The target was the lactose/cellobiose-specific IIA subunit of a PTS system from Bacilli: MEERIFEIIIHGGNARGMAYEALEKARAGEYEEVERLLAECKSEMTLAHNTQTKLVQDEIRGDEIKISLLLIHAQDQLMTAMAEQTLILQMIDMQKEINLLKK

The starting binder was a nanobody (VHH): QVQLVESGGGLVQAGGSLRLSCAASGFTVSDNLMAWYRQAPGKQRELVAAIFTAGFIYYADFVKGRFTISRGNAKNTVYLQMNSLSVEDTAVYYCATTDKNDKFGYFKYWGQGTQVTVSS

Predicted starting complex, target first:
């Protein structure tokens, strides 16, 4: 149980950090690096989300899932990371237009 | 500047042991989330173990009780004790850490790695 919680925290954190780093690279015009980071971000997000989904499936099948503040924290971090990723994708598109206008 | 320098890798026969060290500078290891990753040829880098600032420890399922992560705060060093090694453990092992104020668990800083080779 704790191992799954830490998987969500670690992979979700990596995904969020990669998304923000991709935005920084977009500001610098390093678009090839942006695409690499977004691909890695998606891979990490998938790992975190799959772990969360498995916990939900286990509960539906009748397993007793122990609710803890650490589990709630992991869920909150994952949900905010997903929302931030979506917003960052839009911000990267806007940044590309800003970069063109400044040339 | 944050720097991580791994050491202790080498060639070992299956069933043997190695102790990896990660000497840190530019930050205090007890203040940061610290992790060991590994990468075998042709494979993606994978998380092996992590130690959180509060002292919680994570091990990947493939570790199966064979590895132990620890901190040596007096030496500002993180260790990975690897026992009962098998050929599948052959990889370059990396030490990694987050930014000092990171709250997300993003491993931004990486060492250059140390090679572990397990022969049958």
């Amino acid at each position: 149980m704790e191992e799954r919680i830490f998987e969500i925290i670690i992979h979700g954190g990596n995904a969020r950090g990669m998304a923000y780093e991709a935005l920084e690279k977009a500001r610098a015009g390093e678009y090839e690096e942006v695409e690499r980071l977004l691909a890695e971000c998606k891979s990490e997000m998938t790992l975190a989300h799959n772990t969360q989904t498995k916990l939900v499936q286990d509960e539906i099948r009748g397993d007793e899932i122990k609710i803890s503040l650490l589990l709630i924290h992991a869920q909150d971090q994952l949900m905010t990371a997903m929302a931030e990723q979506t917003l960052i994708l839009q911000m990267i598109d806007m940044q590309k237009e800003i970069n063109l206008l400044k040339k | 500047q944050v720097q991580l320098v791994e050491s202790g890798g080498g060639l070992v026969q299956a069933g043997g042991s190695l102790r990896l060290s990660c000497a840190a500078s530019g930050f205090t290891v007890s203040d940061n989330l610290m992790a060991w990753y590994r990468q075998a040829p042709g494979k993606q880098r994978e998380l092996v173990a992590a130690i959180f600032t509060a002292g919680f420890i994570y091990y990947a399922d493939f570790v199966k009780g064979r590895f132990t992560i620890s901190r040596g705060n007096a030496k500002n060093t993180v260790y990975l004790q690897m026992n009962s090694l098998s050929v599948e453990d052959t990889a370059v092992y990396y030490c990694a850490t987050t930014d000092k104020n990171d709250k997300f668990g993003y491993f931004k800083y990486w060492g250059q790695g140390t090679q572990v080779t397990v022969s049958s």

The site lay on a helical face of the target. From the binder's CDR2, Phe52, Phe56 and Tyr58 gathered around target Phe6, while Tyr106 and Phe107 of CDR3 met the stretch from target Asn14 to Glu21. In the framework, Tyr37 hydrogen-bonded to target Asn14, Leu47 rested on target Ile10, and Asp61 formed a salt bridge with target Arg4 while lying near the like-charged Glu3 and Glu7.

All structures and binding outcomes described here were computed, not measured. Residues are numbered sequentially along each chain, without an antibody scheme. Each mutant was made from, and compared with, the best design up to that point, called the working design.

## Mutant 1: G105H

G105H was predicted to make the nanobody bind about as well as before. In CDR3, glycine had only grazed target Gly13 and Asn14, whereas histidine lay against target Ile9. The added contact brought no evident benefit, and glycine was retained.

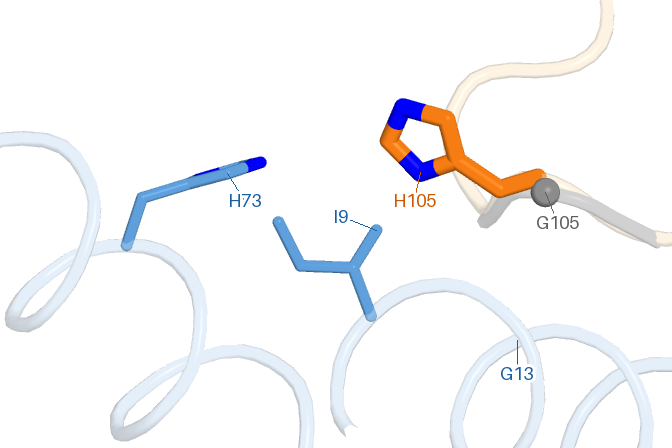
G105H, with the old side chain in gray, the new one in orange, and target Ile9, Gly13 and His73 in blue. Only one of the repeated predictions is pictured each time, with dashes for its possible hydrogen bonds; a bond that most other predictions lack is treated as absent in the text.

## Mutant 2: Y106H

Y106H appeared highly detrimental to modelled binding. The tyrosine had covered target Gly17 and Met18 and hydrogen-bonded to Glu21, and the mutant could not be placed reliably. A glycine leaves a flat patch on a helix, which the smaller, more polar histidine may have covered poorly.

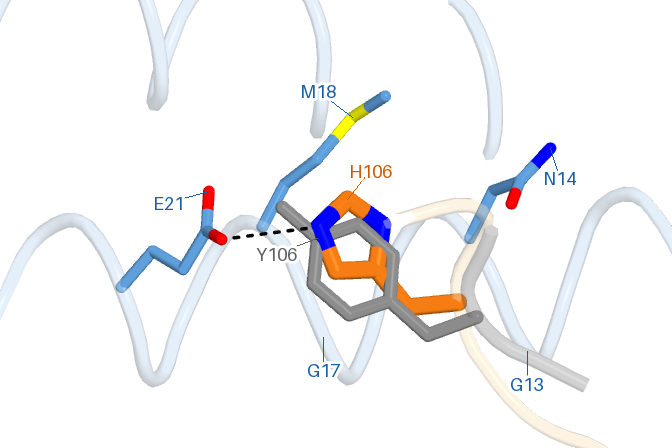
Y106H beside target Gly17, Met18 and Glu21.

## Mutant 3: F52N

In the working design, F52N seemed strongly unfavorable to predicted binding. The CDR2 phenylalanine had packed against target Phe6 and Ile10. No dependable arrangement emerged with asparagine, whose short, polar side chain was probably a poor partner for these hydrophobic residues.

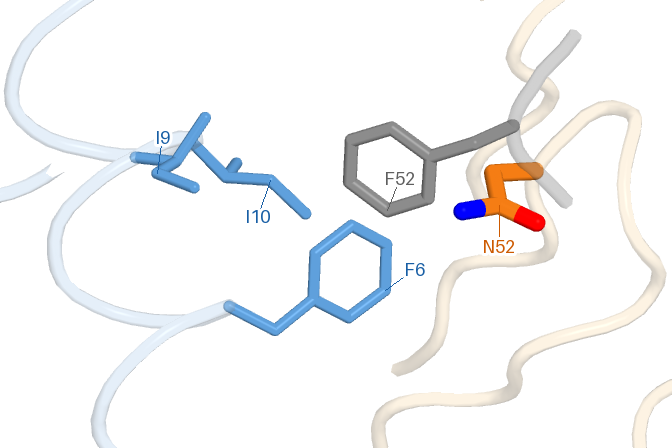
F52N with target Phe6, Ile9 and Ile10.

## Mutant 4: Y106A

As a result of Y106A, computed affinity fell sharply. The binding geometry became uncertain, plausibly because a methyl group could neither cover target Gly17 and Met18 nor reach Glu21.

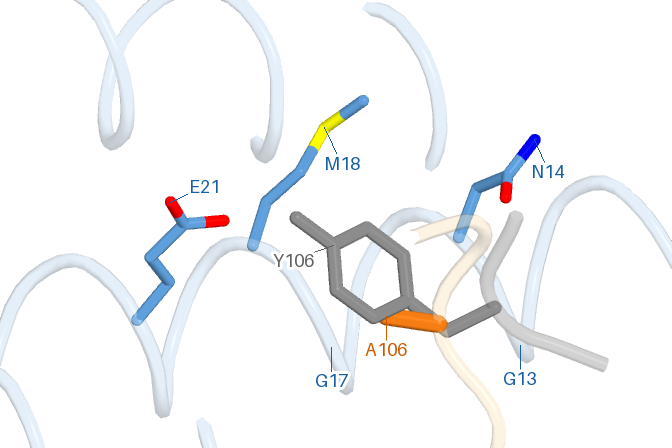
Y106A, laid onto the earlier pose, near target Gly17, Met18 and Glu21.

## Mutant 5: F107I

Given F107I, the mutant was expected to bind far less well than the working design. Binder Phe107 had made a backbone hydrogen bond to target Asn14, and isoleucine left the complex poorly defined. Its branched beta carbon may have disturbed the local shape of CDR3.

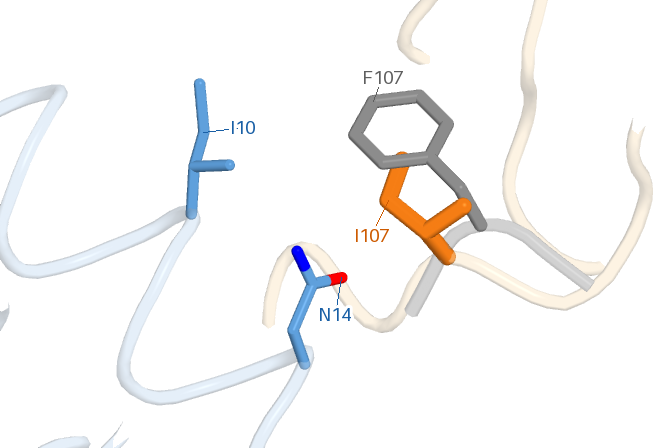
F107I next to target Ile10 and Asn14.

## Mutant 6: Y59R

Y59R made little difference to how well the nanobody was predicted to bind. Tyrosine and arginine at this CDR2 position both merely brushed target Glu3, so the new positive charge found no salt bridge. The change was not kept.

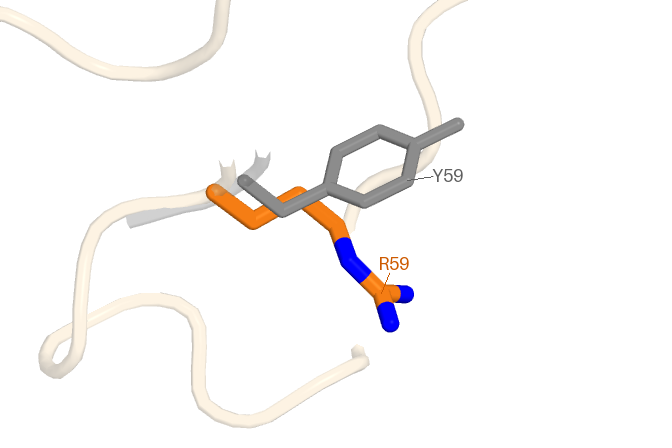
Y59R, with no target residue close enough to be drawn.

## Mutant 7: F52M

F52M appeared detrimental to computed binding. The mutant's placement on the target was uncertain. Methionine preserved hydrophobicity, perhaps explaining why it cost less than asparagine, but its flexible chain presumably matched target Phe6 and Ile10 less well than the ring had.

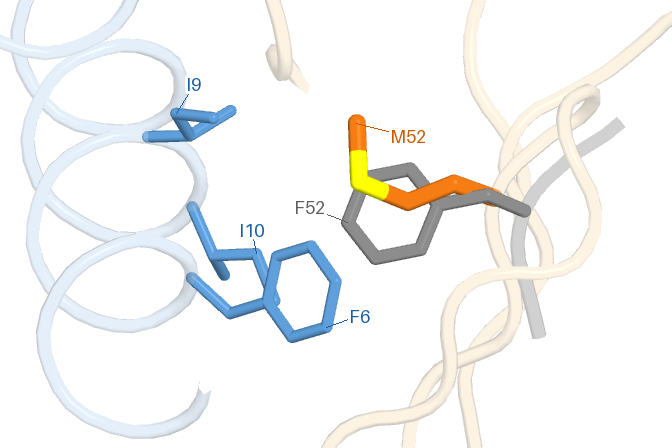
F52M with target Phe6, Ile9 and Ile10.

## Mutant 8: Y58F

Placed in the working design, Y58F seemed very unfavorable to modelled binding. The CDR2 tyrosine had lain against target Glu3, Phe6 and Glu7, hydrogen-bonding to the last. Removing only its hydroxyl left no convincing complex, suggesting that this bond mattered beside such an acidic surface.

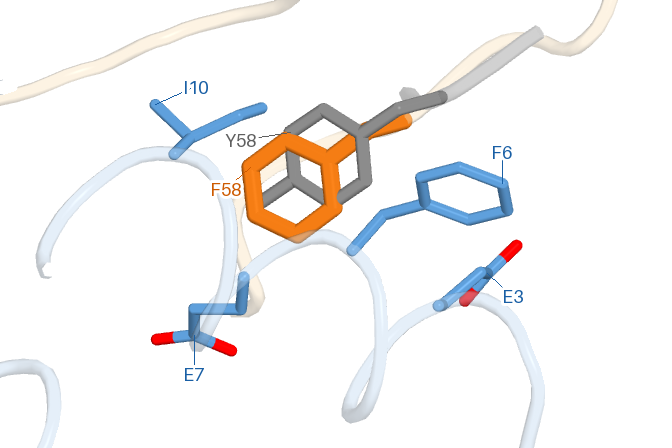
Y58F among target Glu3, Phe6, Glu7 and Ile10.

## Mutant 9: Y106R

With Y106R, predicted affinity dropped steeply. Arginine could in principle have paired with target Glu21, but no reliable binding mode was found. Complementary charge apparently could not replace the tyrosine ring over target Gly17 and Met18.

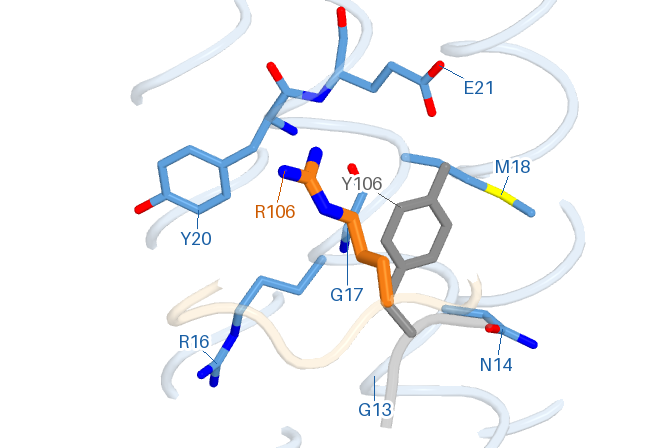
Y106R, superposed on the earlier pose, near target Arg16, Gly17, Met18 and Glu21.

## Mutant 10: I57F

The I57F mutant was expected to surpass the working design in binding, and it was carried forward. At this CDR2 position, both residues only skimmed target Phe6. Elsewhere, binder Phe104 gained packing against target Tyr20, while binder Tyr106 lost its hydrogen bond to target Glu21. These contacts did not clearly explain the gain.

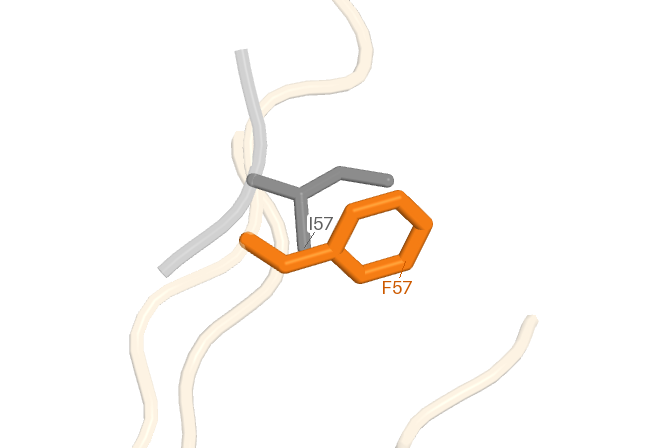
I57F, with no target residue near enough to be shown.

## Mutant 11: F104M

F104M was predicted to make the nanobody bind less well. The CDR3 phenylalanine had rested on target Gly13, Arg16 and Tyr20. Methionine kept the latter contacts but lost Gly13, suggesting that a broad ring filled this surface better.

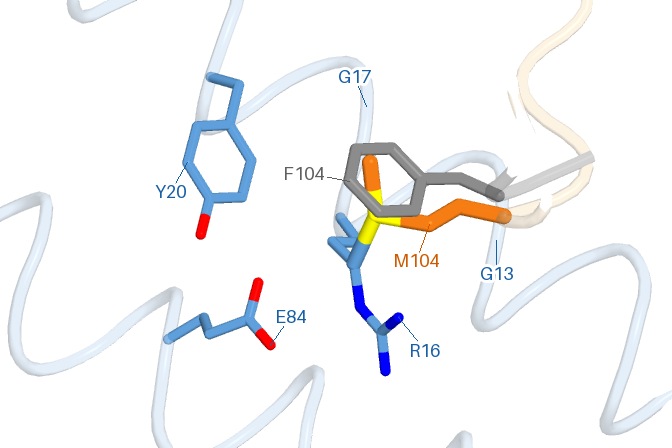
F104M beside target Gly13, Arg16 and Tyr20.

## Mutant 12: F107V

F107V appeared severely detrimental to predicted binding. With the mutant's position unresolved, the backbone hydrogen bond to target Asn14 could not be assessed. Valine shares isoleucine's beta branch, which supported the inference that this shape suited the loop poorly.

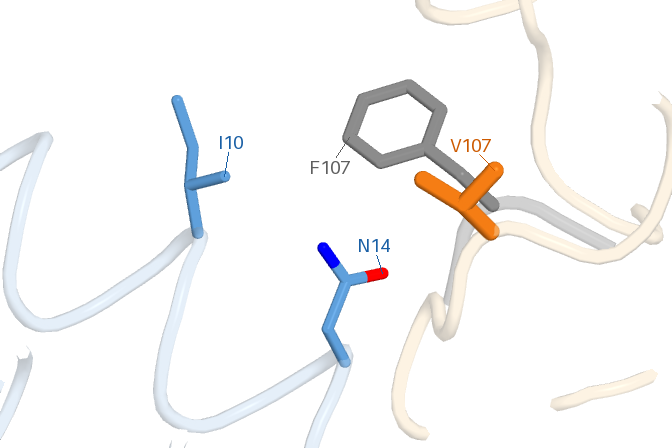
F107V, laid onto the earlier pose, with target Ile10 and Asn14.

## Mutant 13: F104W

In the working design, F104W seemed inconsequential for computed binding and was not kept. Tryptophan exchanged target Gly13, Arg16 and Tyr20 for Ile9 and His73, hydrogen-bonding to the histidine. Binder Tyr106 also gained a backbone hydrogen bond to target Asn14. The gains and losses apparently balanced.

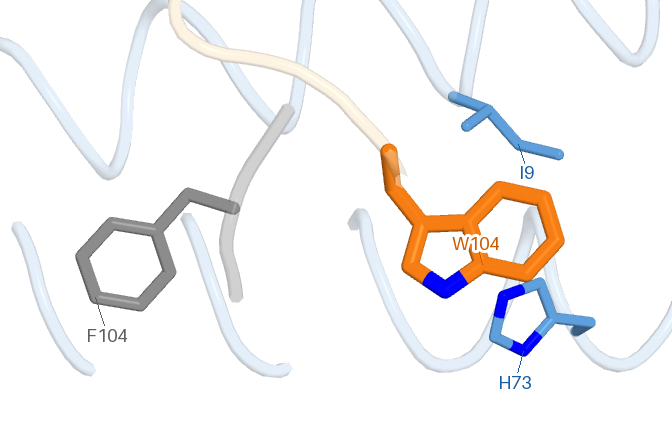
F104W, with the old binder laid onto the new pose, near target Ile9 and His73.

## Mutant 14: F107H

Following F107H, modelled affinity decreased greatly. Where phenylalanine had supported the backbone bond to target Asn14, histidine gave no trustworthy arrangement. It has no beta branch, so its polarity was the likelier cause.

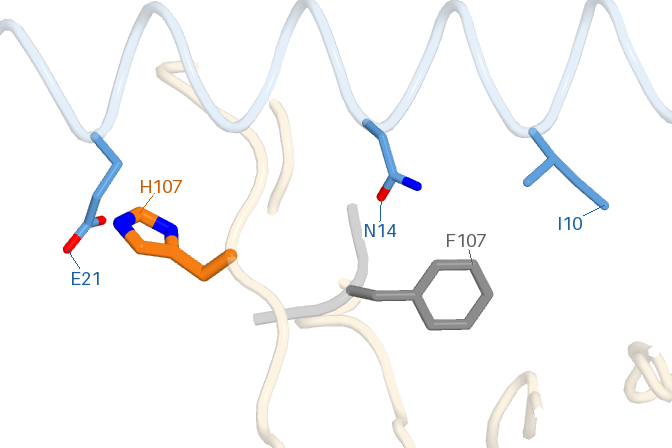
F107H, superposed on the earlier pose, with target Ile10, Asn14 and Glu21.

## Mutant 15: Y106H

Given Y106H, now on the I57F background, the mutant was expected to fall far short of the working design in binding. Its placement was again uncertain. Here the tyrosine had packed against target Gly17, Met18 and Glu21 without the hydrogen bond, suggesting that the ring's fit mattered in itself.

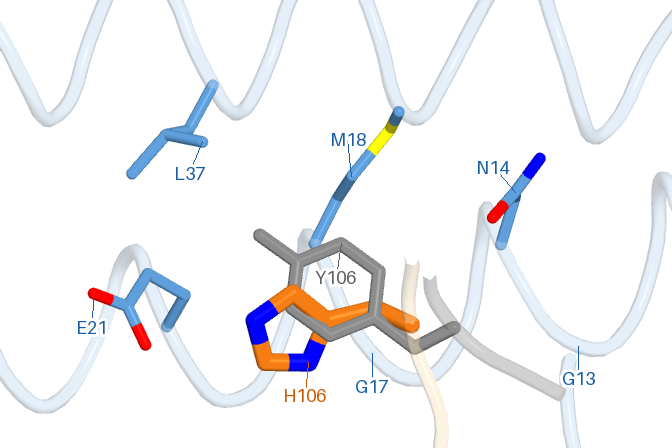
Y106H, laid onto the earlier pose, near target Gly17, Met18 and Glu21.

## Mutant 16: F104D

F104D was predicted to make the nanobody bind much more weakly. No well-defined complex remained once the ring over target Gly13, Arg16 and Tyr20 was removed. Aspartate was probably too small and too costly to bury, despite the nearby arginine.

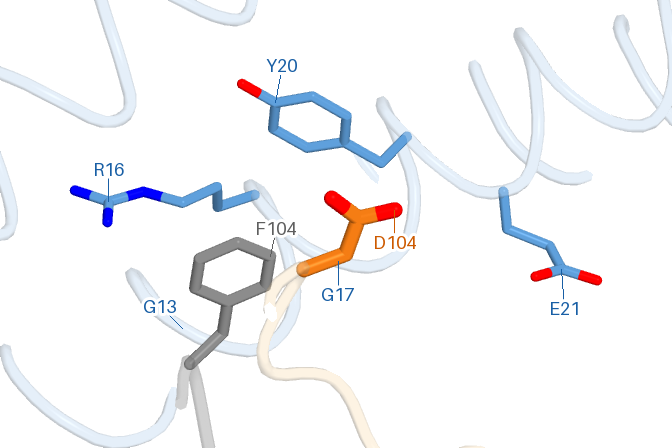
F104D, superposed on the earlier pose, beside target Gly13, Arg16, Tyr20 and Glu21.

## Mutant 17: F107L

F107L appeared beneficial to modelled binding, and the working design became I57F+F107L. Leucine preserved the backbone hydrogen bond to target Asn14, and binder Tyr106 regained its bond to target Glu21. Hydrophobic like phenylalanine and also unbranched at the beta carbon, the smaller leucine may have let CDR3 settle more comfortably.

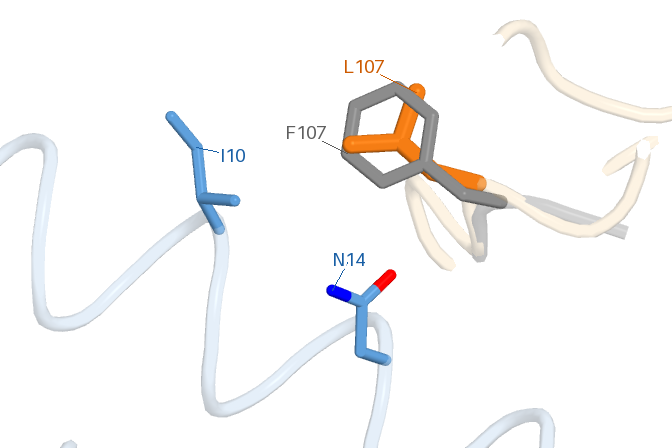
F107L next to target Ile10 and Asn14.

## Mutant 18: G105Y

Added to the working design, G105Y seemed favorable to predicted binding and was kept. Glycine had scarcely met target Ile10, Gly13 and Asn14, whereas tyrosine packed against target Ile9, His73 and Gln77 and hydrogen-bonded to His73. Histidine here had packed only against Ile9, so the longer reach probably helped. The gain came despite lost packing of binder Tyr58 on target Ile10 and of binder Phe104 on target Tyr20.

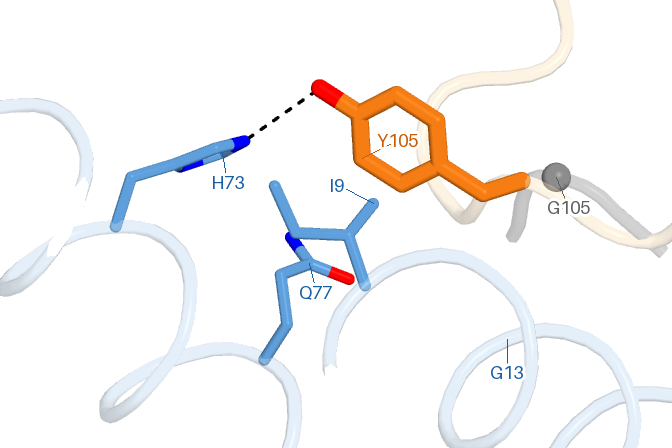
G105Y with target Ile9, Gly13, His73 and Gln77.

## What the predictions favored

The best design overall was I57F+F107L+G105Y: QVQLVESGGGLVQAGGSLRLSCAASGFTVSDNLMAWYRQAPGKQRELVAAIFTAGFFYYADFVKGRFTISRGNAKNTVYLQMNSLSVEDTAVYYCATTDKNDKFYYLKYWGQGTQVTVSS

It was predicted to bind far better than the starting nanobody, although its interface was modelled with only moderate confidence.

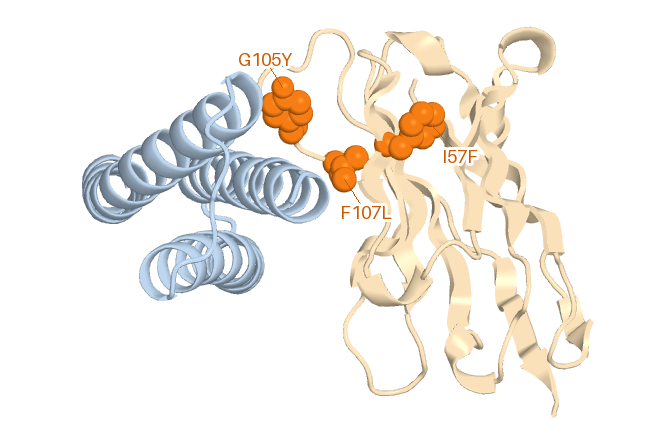
The final complex, with the target in pale blue, the binder in pale orange, and side chains that differ from the start as orange spheres.

In CDR2, the predictions favored phenylalanine at 52 against target Phe6 and Ile10, and tyrosine at 58 with its hydroxyl on target Glu7. Phenylalanine was also preferred at 57, for unclear reasons. Binder Tyr37, Leu47, Phe56 and Asp61 remained in the interface but were never varied.

In CDR3, they favored a large aromatic at 104, tyrosine at 105 reaching target His73 and Gln77, and tyrosine at 106 over target Gly17, Met18 and Glu21. Position 107, with its backbone bond to target Asn14, was best served by leucine, a hydrophobic residue without a beta branch.

The predictions argued against removing the rings at 52 and 104, replacing the tyrosines at 58 and 106, and placing beta-branched or polar residues at 107. None of the charges introduced near oppositely charged target residues improved computed binding. This surface appeared to reward well-fitted rings, with hydroxyl groups where a polar partner lay within reach.